Engineer: The target is a bacterial DUF1349 domain-containing protein: MTSSDSTTSAPPPPAGPEPFDLRDTWRWSGEPAAWSLTGGSLEITAPGHSDLYSLPGSHEVANLPLLQRAVHGDFTAWTRVTVRRGSSFADAGGLALHGAEHWLKVCVERGRDGGWSIVTVVSAPHSDEAAGPALVTPAADLLITRQGRRCAVRVRADATEPWRVVRTFHGPPETRLRLGLFAQAPFSESASATFEPVRLAATALADRR

The starting minibinder is: MSREELLAKLEKAQKHPDWVVAQAAATLLFLMSSEGRSWSLEYKRELVDIARQDAEDDPYADILEELFDRFEELELR

Predicted complex (target, then binder):
Amino acid sequence: MTSSDSTTSAPPPPAGPEPFDLRDTWRWSGEPAAWSLTGGSLEITAPGHSDLYSLPGSHEVANLPLLQRAVHGDFTAWTRVTVRRGSSFADAGGLALHGAEHWLKVCVERGRDGGWSIVTVVSAPHSDEAAGPALVTPAADLLITRQGRRCAVRVRADATEPWRVVRTFHGPPETRLRLGLFAQAPFSESASATFEPVRLAATALADRR
Amino acid sequence: MSREELLAKLEKAQKHPDWVVAQAAATLLFLMSSEGRSWSLEYKRELVDIARQDAEDDPYADILEELFDRFEELELR
């Protein structure tokens, strides 16, 4: 009298993307110009001239407000990012992975031509920027995966598309890092982006290398 | 195969010299952990689909396909 399919779900609701818990899990590194939660979707409005970039003698700025949470060890995190307002070069929304002295940001970013693309910046400790694929709309699903210091960024335009690796990088050395969400307005007075709840799994994905 | 047999295969595969095999096994082990089992079927399938895409071009695709097929039969139906 044994049944392999008698196991039931736990009484609590099945896990899935949780609404943003701004009391305990998610915390601001600095104040954005505004933020709101509507239907579980987070909107962040960037202060003017906000950026994260470390290029000594040229562009060194670290005033970007980030909504951050701790992540530990190996993980994979993903969400959808949409820029709602972005009329100037480098206006963007995105994800960041931040250690003490190393970081990565991946942006849905407005280019000088008014188009949108993926841009990644890795700082270890100086910024190394890469132009990624163009986007038809100012939105993408963004994914960061970490196996020790082997890290990758993946994107897809929407759920009907396959994920594509757009950056691999040697990530921050710390076991405990901060995963962040942001909007930025590096050369303008304002920009805003929205974020769906973040999916977070305590495992890495293969980086194809 | 039973759940216990799959766990044993995944634990062995996690130590495979091909790191794509090892990482796929680690992902399936996470989904079989108490945390992963609490996920909805939709979210589990989303993660499995990502991991399968990663395995497509791997020299050990037959091992990977078997592990994914057995996992889906046991855990995603």
């Amino acid at each position: 009298m044994t049944s392999s399919d008698s196991t039931t779900s736990a009484p609590p609701p099945p896990a899935g993307p949780e609404p943003f818990d701004l009391r305990d899990t998610w915390r601001w590194s600095g104040e954005p110009a505004a933020w709101s939660l509507t239907g579980g979707s987070l909107e962040i409005t960037a202060p003017g001239h906000s950026d994260l970039y470390s290029l000594p003698g040229s562009h060194e700025v670290a005033n970007l407000p980030l909504l951050q949470r701790a992540v530990h060890g190996d993980f994979t995190a993903w969400t959808r990012v949409t820029v709602r307002r972005g009329s100037s070069f480098a206006d963007a929304g995105g994800l960041a992975l931040h250690g003490a002295e190393h970081w990565l940001k991946v942006c849905v970013e407005r280019g000088r031509d008014g188009g949108w693309s993926i841009v990644t910046v890795v700082s270890a400790p100086h910024s190394d920027e890469a132009a990624g694929p163009a986007l038809v709309t100012p939105a993408a699903d963004l994914l960061i995966t970490r196996q020790g210091r082997r890290c990758a960024v993946r994107v897809r335009a929407d759920a009907t598309e396959p994920w594509r690796v757009v950056r691999t990088f040697h990530g921050p050395p710390e076991t405990r890092l901060r995963l962040g969400l942001f909007a930025q307005a590096p050369f303008s007075e304002s920009a805003s982006a929205t974020f769906e709840p973040v999916r977070l799994a305590a495992t890495a994905l293969a980086d194809r290398r | 195969m039973s759940r216990e047999e799959l766990l044993a295969k995944l634990e062995k595969a996690q130590k495979h010299p091909d790191w794509v095999v090892a990482q796929a096994a680690a992902t399936l082990l996470f989904l079989m952990s108490s945390e992963g089992r609490s996920w909805s079927l939709e979210y589990k399938r989303e993660l499995v689909d990502i991991a399968r895409q990663d395995a497509e071009d791997d020299p050990y695709a037959d091992i990977l396909e078997e592990l994914f097929d057995r996992f889906e039969e046991l855990e995603l139906r």

Analyst: Every structure and binding outcome here comes from computation, not experiment.

Engineer: In binder helix 4, Y43 rests against target A15, G16, P17 and R199, and I50 against target W163 and L205. Suppose Y43->F and I50->S are introduced. What happens to binding?

Analyst: It probably weakens sharply, and no reliable bound arrangement emerges. Serine gives up hydrophobic bulk and phenylalanine loses a hydroxyl, so either could contribute.

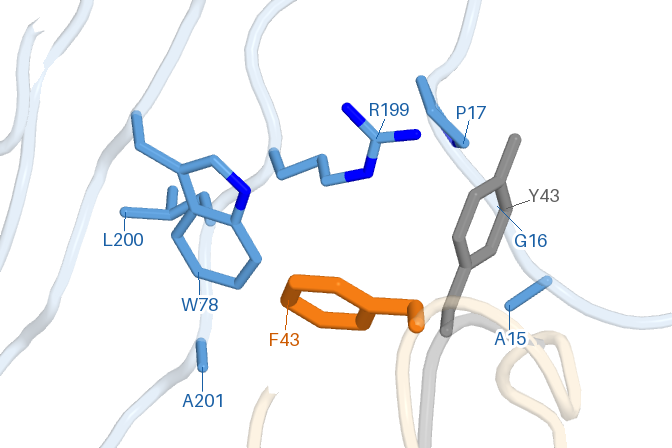
Y43->F overlaid on the reference pose near target P17 and R199, with the old side chain gray, the new orange and target residues blue. The close-ups each come from a single predicted structure, whose polar contacts are dashed; only those that persist from model to model count as bonds in the text.

Engineer: F30, in binder helix 2, lies against target A201, A202 and T203. True or false: the F30->Y variant binds less tightly than the reference, our starting design.

Analyst: True, predicted binding is far weaker, with no dependable placement. The added hydroxyl may be costly to bury against this alanine-rich patch.

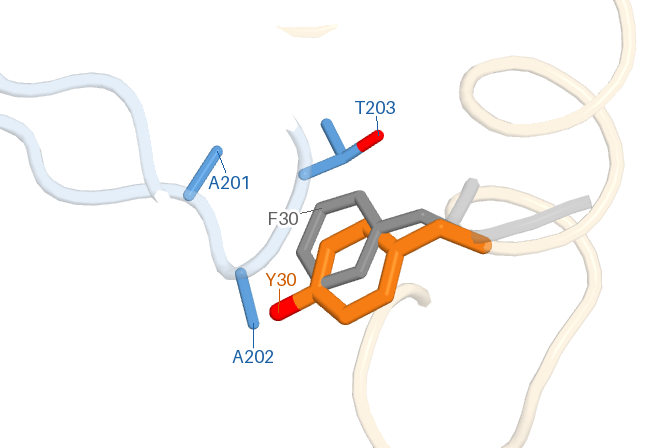
F30->Y overlaid on the reference pose beside target A201, A202 and T203.

Engineer: Binder Q23, in helix 2, hydrogen-bonds to target Q147 and the A204 backbone, and touches A204 through A206. Should Q23->I be avoided?

Analyst: Yes, modelled binding drops and the docking becomes uncertain. An isoleucine side chain cannot make those hydrogen bonds, which likely explains it.

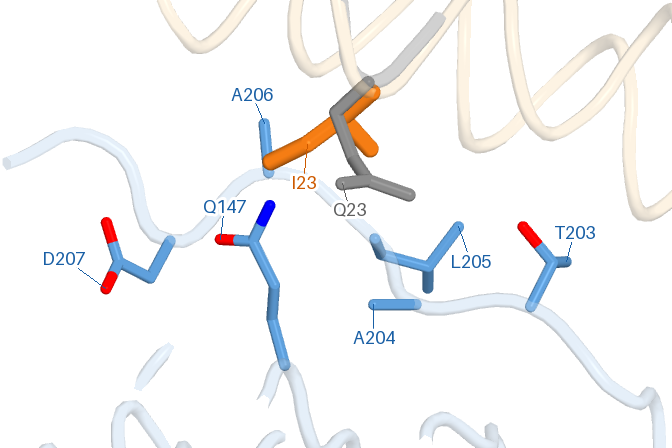
Q23->I overlaid on the reference pose near target Q147 and A204.

Engineer: Binder E35, in helix 3, grazes target A202. Binder E46, in helix 4, hydrogen-bonds to target W78 and forms salt bridges with R156 and R199. Does binding survive E35->R and E46->L intact?

Analyst: No, it is predicted to weaken greatly, leaving no clear pose. Losing the acid beside the target's arginines is a plausible cause, but neither edit is tested alone.

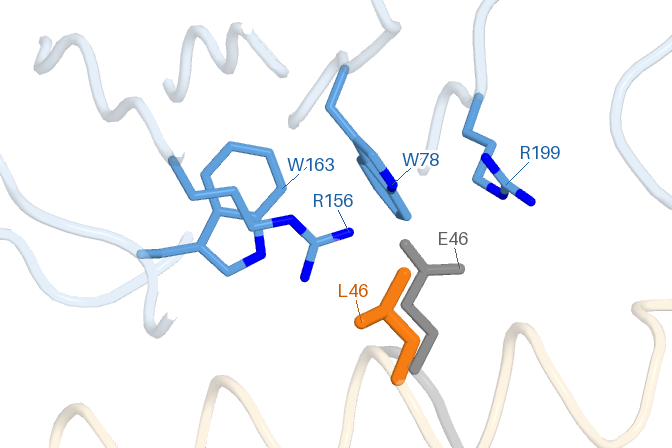
E46->L overlaid on the reference pose among target W78, R156 and R199.

Engineer: Binder Q23 still bonds to target Q147 and A204, and binder E46 to target W78 and those arginines. Gain, loss or no change from Q23->R with E46->L?

Analyst: A large predicted loss, without a trustworthy complex. E46->L recurs, making it a suspect, though arginine may also fit glutamine's site poorly.

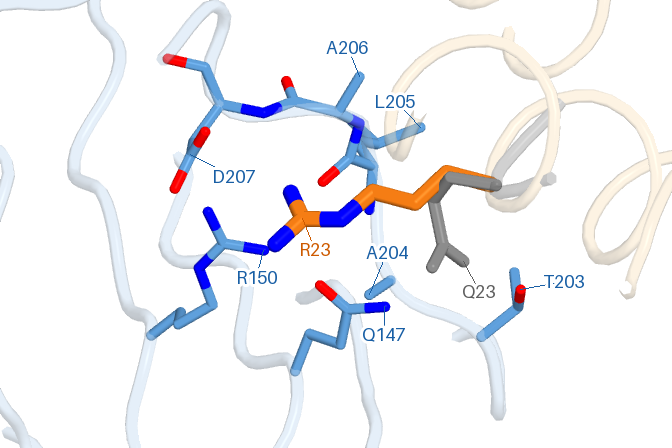
Q23->R overlaid on the reference pose near target Q147, R150 and A204.

Engineer: Binder F30 covers target A201 through T203, and L47, in binder helix 4, touches target W78. What would F30->L with L47->Q do to binding?

Analyst: It would probably fall steeply, and the binder's placement is unresolved. Removing a ring and making a leucine site polar could both erode hydrophobic packing.

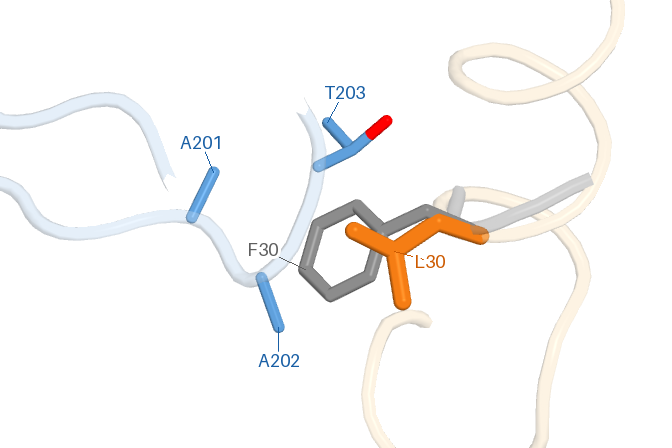
F30->L overlaid on the reference pose beside target A201, A202 and T203.

Engineer: Binder Y43 contacts target A15 through P17, and R199. True or false: the Y43->W variant binds less tightly than the reference.

Analyst: False, it is predicted to bind far more tightly and becomes the reference. Tryptophan keeps target P17 and R199, leaves A15 and G16, and reaches P197, while binder E46 loses its packing against R199. The broader ring probably suits the flat proline and arginine surfaces.

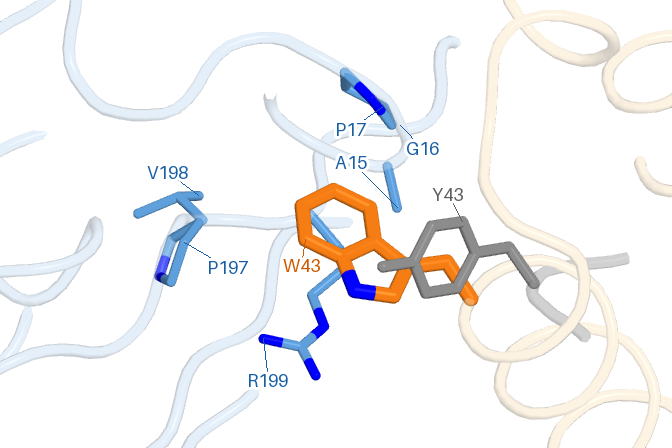
Y43->W beside target P17, P197 and R199.

Engineer: Binder loop residue W39 touches target W78, L200 and A201. D54, in binder helix 4, has a salt bridge to target R154 and a backbone hydrogen bond to R208. Should W39->F with D54->V be avoided?

Analyst: Yes, computed binding drops heavily. F39 retains only A201, and V54 meets R154 without pairing charges. Elsewhere, binder T27 gains hydrogen bonds, but binder E46 and L47 lose interactions with target W78. Both the smaller ring and the missing charge may matter.

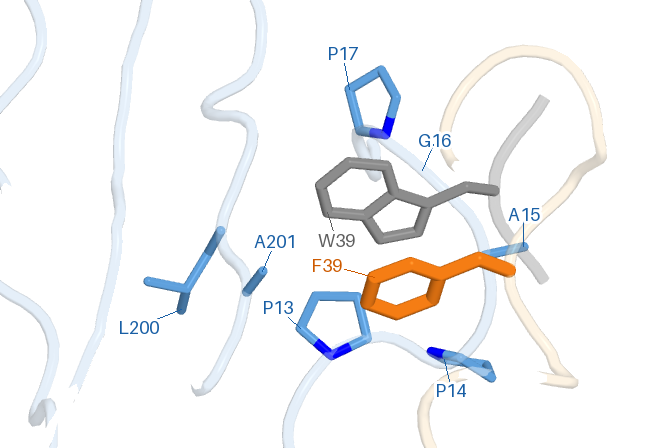
W39->F near target L200 and A201.

Engineer: Binder F30 sits on target A201 through T203, and binder loop residue D58 just brushes target R208. Does binding survive F30->W and D58->E intact?

Analyst: Yes, and it is predicted to improve, so both edits join the reference. Each keeps the same partners, while binder Q23 and T27 gain hydrogen bonds to target T203. The larger ring may seat helix 2 better, though this variant cannot divide the credit.

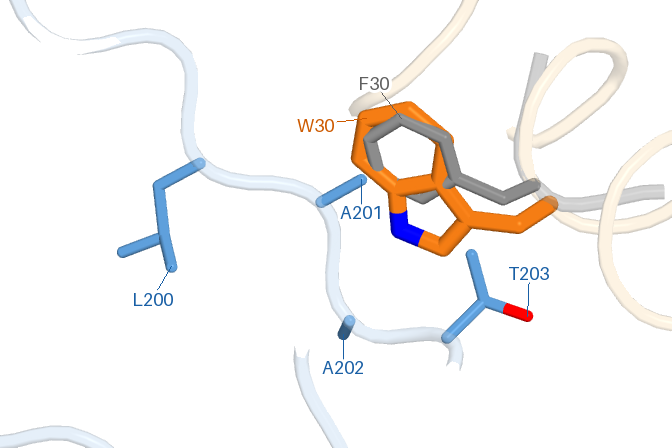
F30->W against target A201, A202 and T203.

Engineer: Binder W30 now covers that patch, and binder L47 still meets target W78. Gain, loss or no change from W30->Y with L47->M?

Analyst: A large computed loss, with no convincing pose. This fits the earlier result for tyrosine at 30, although the more flexible methionine could contribute.

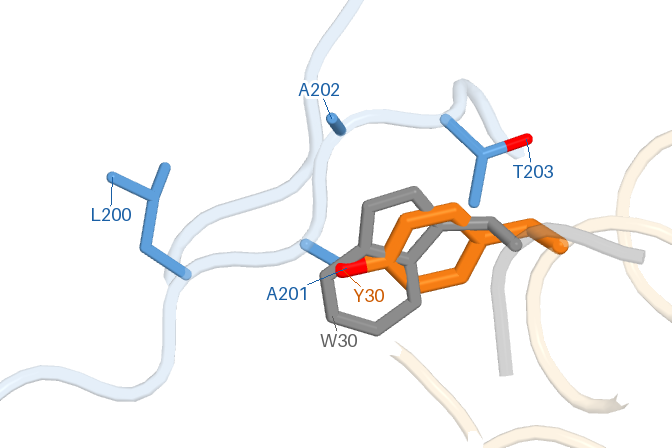
W30->Y overlaid on the reference pose near target A201, A202 and T203.

Engineer: Suppose the binder takes only L47->F, at that contact with target W78. What happens to binding?

Analyst: It probably weakens. Phenylalanine keeps W78 and adds target T76, A201, T203 and L205, and further contacts appear elsewhere. These gains do not explain the decline, though the ring might crowd the site.

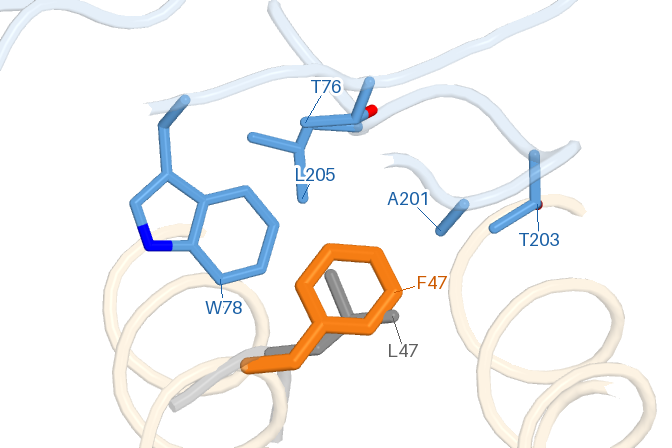
L47->F among target T76, W78, A201, T203 and L205.

Engineer: Binder W30 lies over target A201 through T203. True or false: reverting it with W30->F gives looser binding than the reference.

Analyst: True, according to the prediction. Phenylalanine touches the same residues, but binder T27 loses its hydrogen bond to the target's A204 backbone, and binder W39 loses target R199. Since binder E58 stays, this suggests tryptophan itself helps, perhaps through its broader surface.

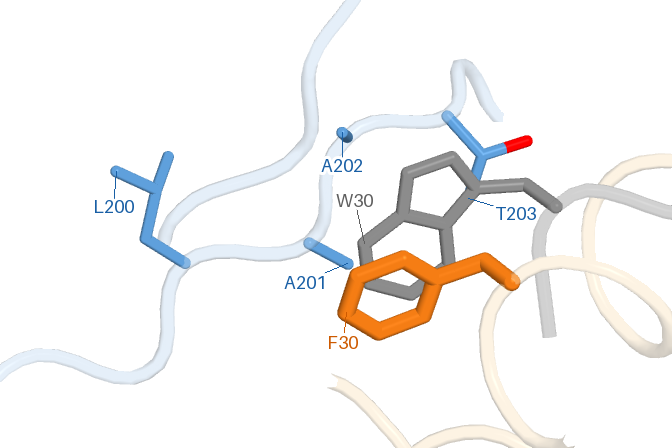
W30->F beside target A201, A202 and T203.

Engineer: In binder helix 2, W19 touches target Q147, A206 and D207, and T27 hydrogen-bonds to target T203 and the A204 backbone. Should W19->I with T27->V be avoided?

Analyst: No, the pair boosts predicted binding and enters the reference. I19 keeps only A206, and V27 skims target T203 through L205. Binder Q53 gains target P162, while binder V20 and Q23 shed some contacts. The contacts offer no clear explanation, and neither edit can be credited alone.

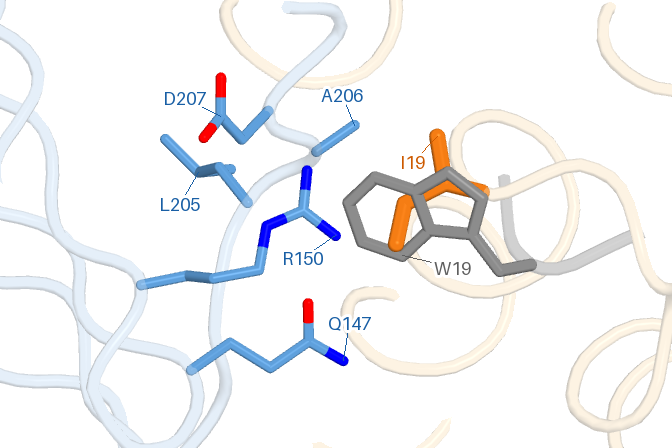
W19->I near target Q147, A206 and D207.

Engineer: In binder helix 4, E46 bonds to target W78 and R199, and I50 nestles against target W78, W163 and L205. Does binding survive E46->P and I50->V intact?

Analyst: No, it is expected to weaken greatly. P46 touches W78 but loses the hydrogen bond and salt bridge, and V50 trades W78 for target R154. Proline may also strain the helix, while valine offers less bulk.

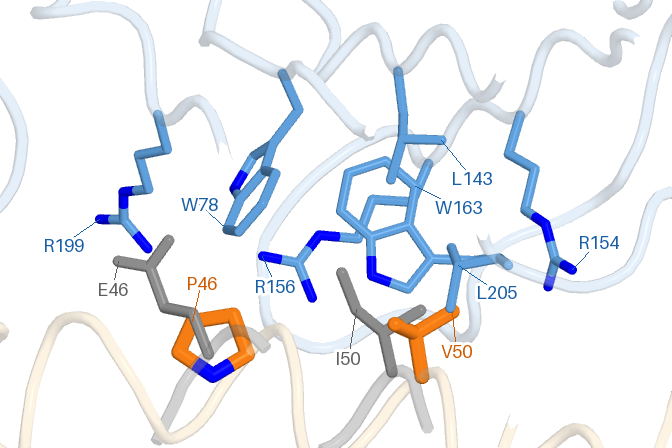
E46->P and I50->V among target W78, R154, W163, R199 and L205.

Engineer: Binder W39 contacts target W78 and R199 through A201, and binder W43 contacts target P197 and R199. Gain, loss or no change from W39->R with W43->S?

Analyst: A large predicted loss, and the binder cannot be placed reliably. Removing both rings likely strips away packing, and the new arginine may repel target R199.

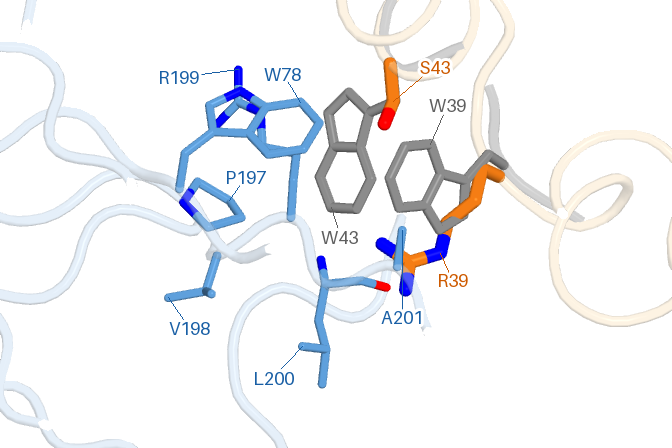
W39->R and W43->S overlaid on the reference pose near target W78, P197 and R199.

Engineer: Which design is best overall?

Analyst: The one carrying W19->I, T27->V, F30->W, Y43->W and D58->E. Its interface is modelled confidently, and its predicted binding is far better than the starting design's.

Its sequence is: MSREELLAKLEKAQKHPDIVVAQAAAVLLWLMSSEGRSWSLEWKRELVDIARQDAEDEPYADILEELFDRFEELELR

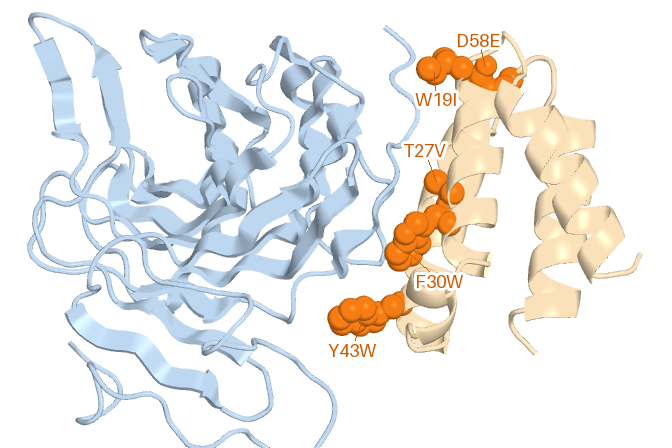
The final complex, with the target pale blue, the binder pale orange and side chains that differ from the start as orange spheres.

Engineer: What does this target want from a binder?

Analyst: The predictions favor broad aromatic rings along target P197 through T203. Tryptophan at binder positions 30 and 43 has support from single edits, while the case for binder W39 rests on paired ones. Around target W78, W163 and L205, they favor aliphatic side chains, as in binder L47 and I50.

They also favor matched polar groups: binder Q23 for target Q147 and the A204 backbone and, less certainly, binder E46 and D54 for target R199 and R154. Binder E58 pairs with target R208 in the final model, though its own contribution is untested. Isoleucine at 19 and valine at 27 are favored together.

On the binder, the predictions argue against tyrosine at 30, isoleucine at 23 and phenylalanine at 47, and against the combinations that remove the acid at 46 or 54 or shrink the side chains at 39, 43 or 50. Extra contacts alone do not ensure better predicted binding.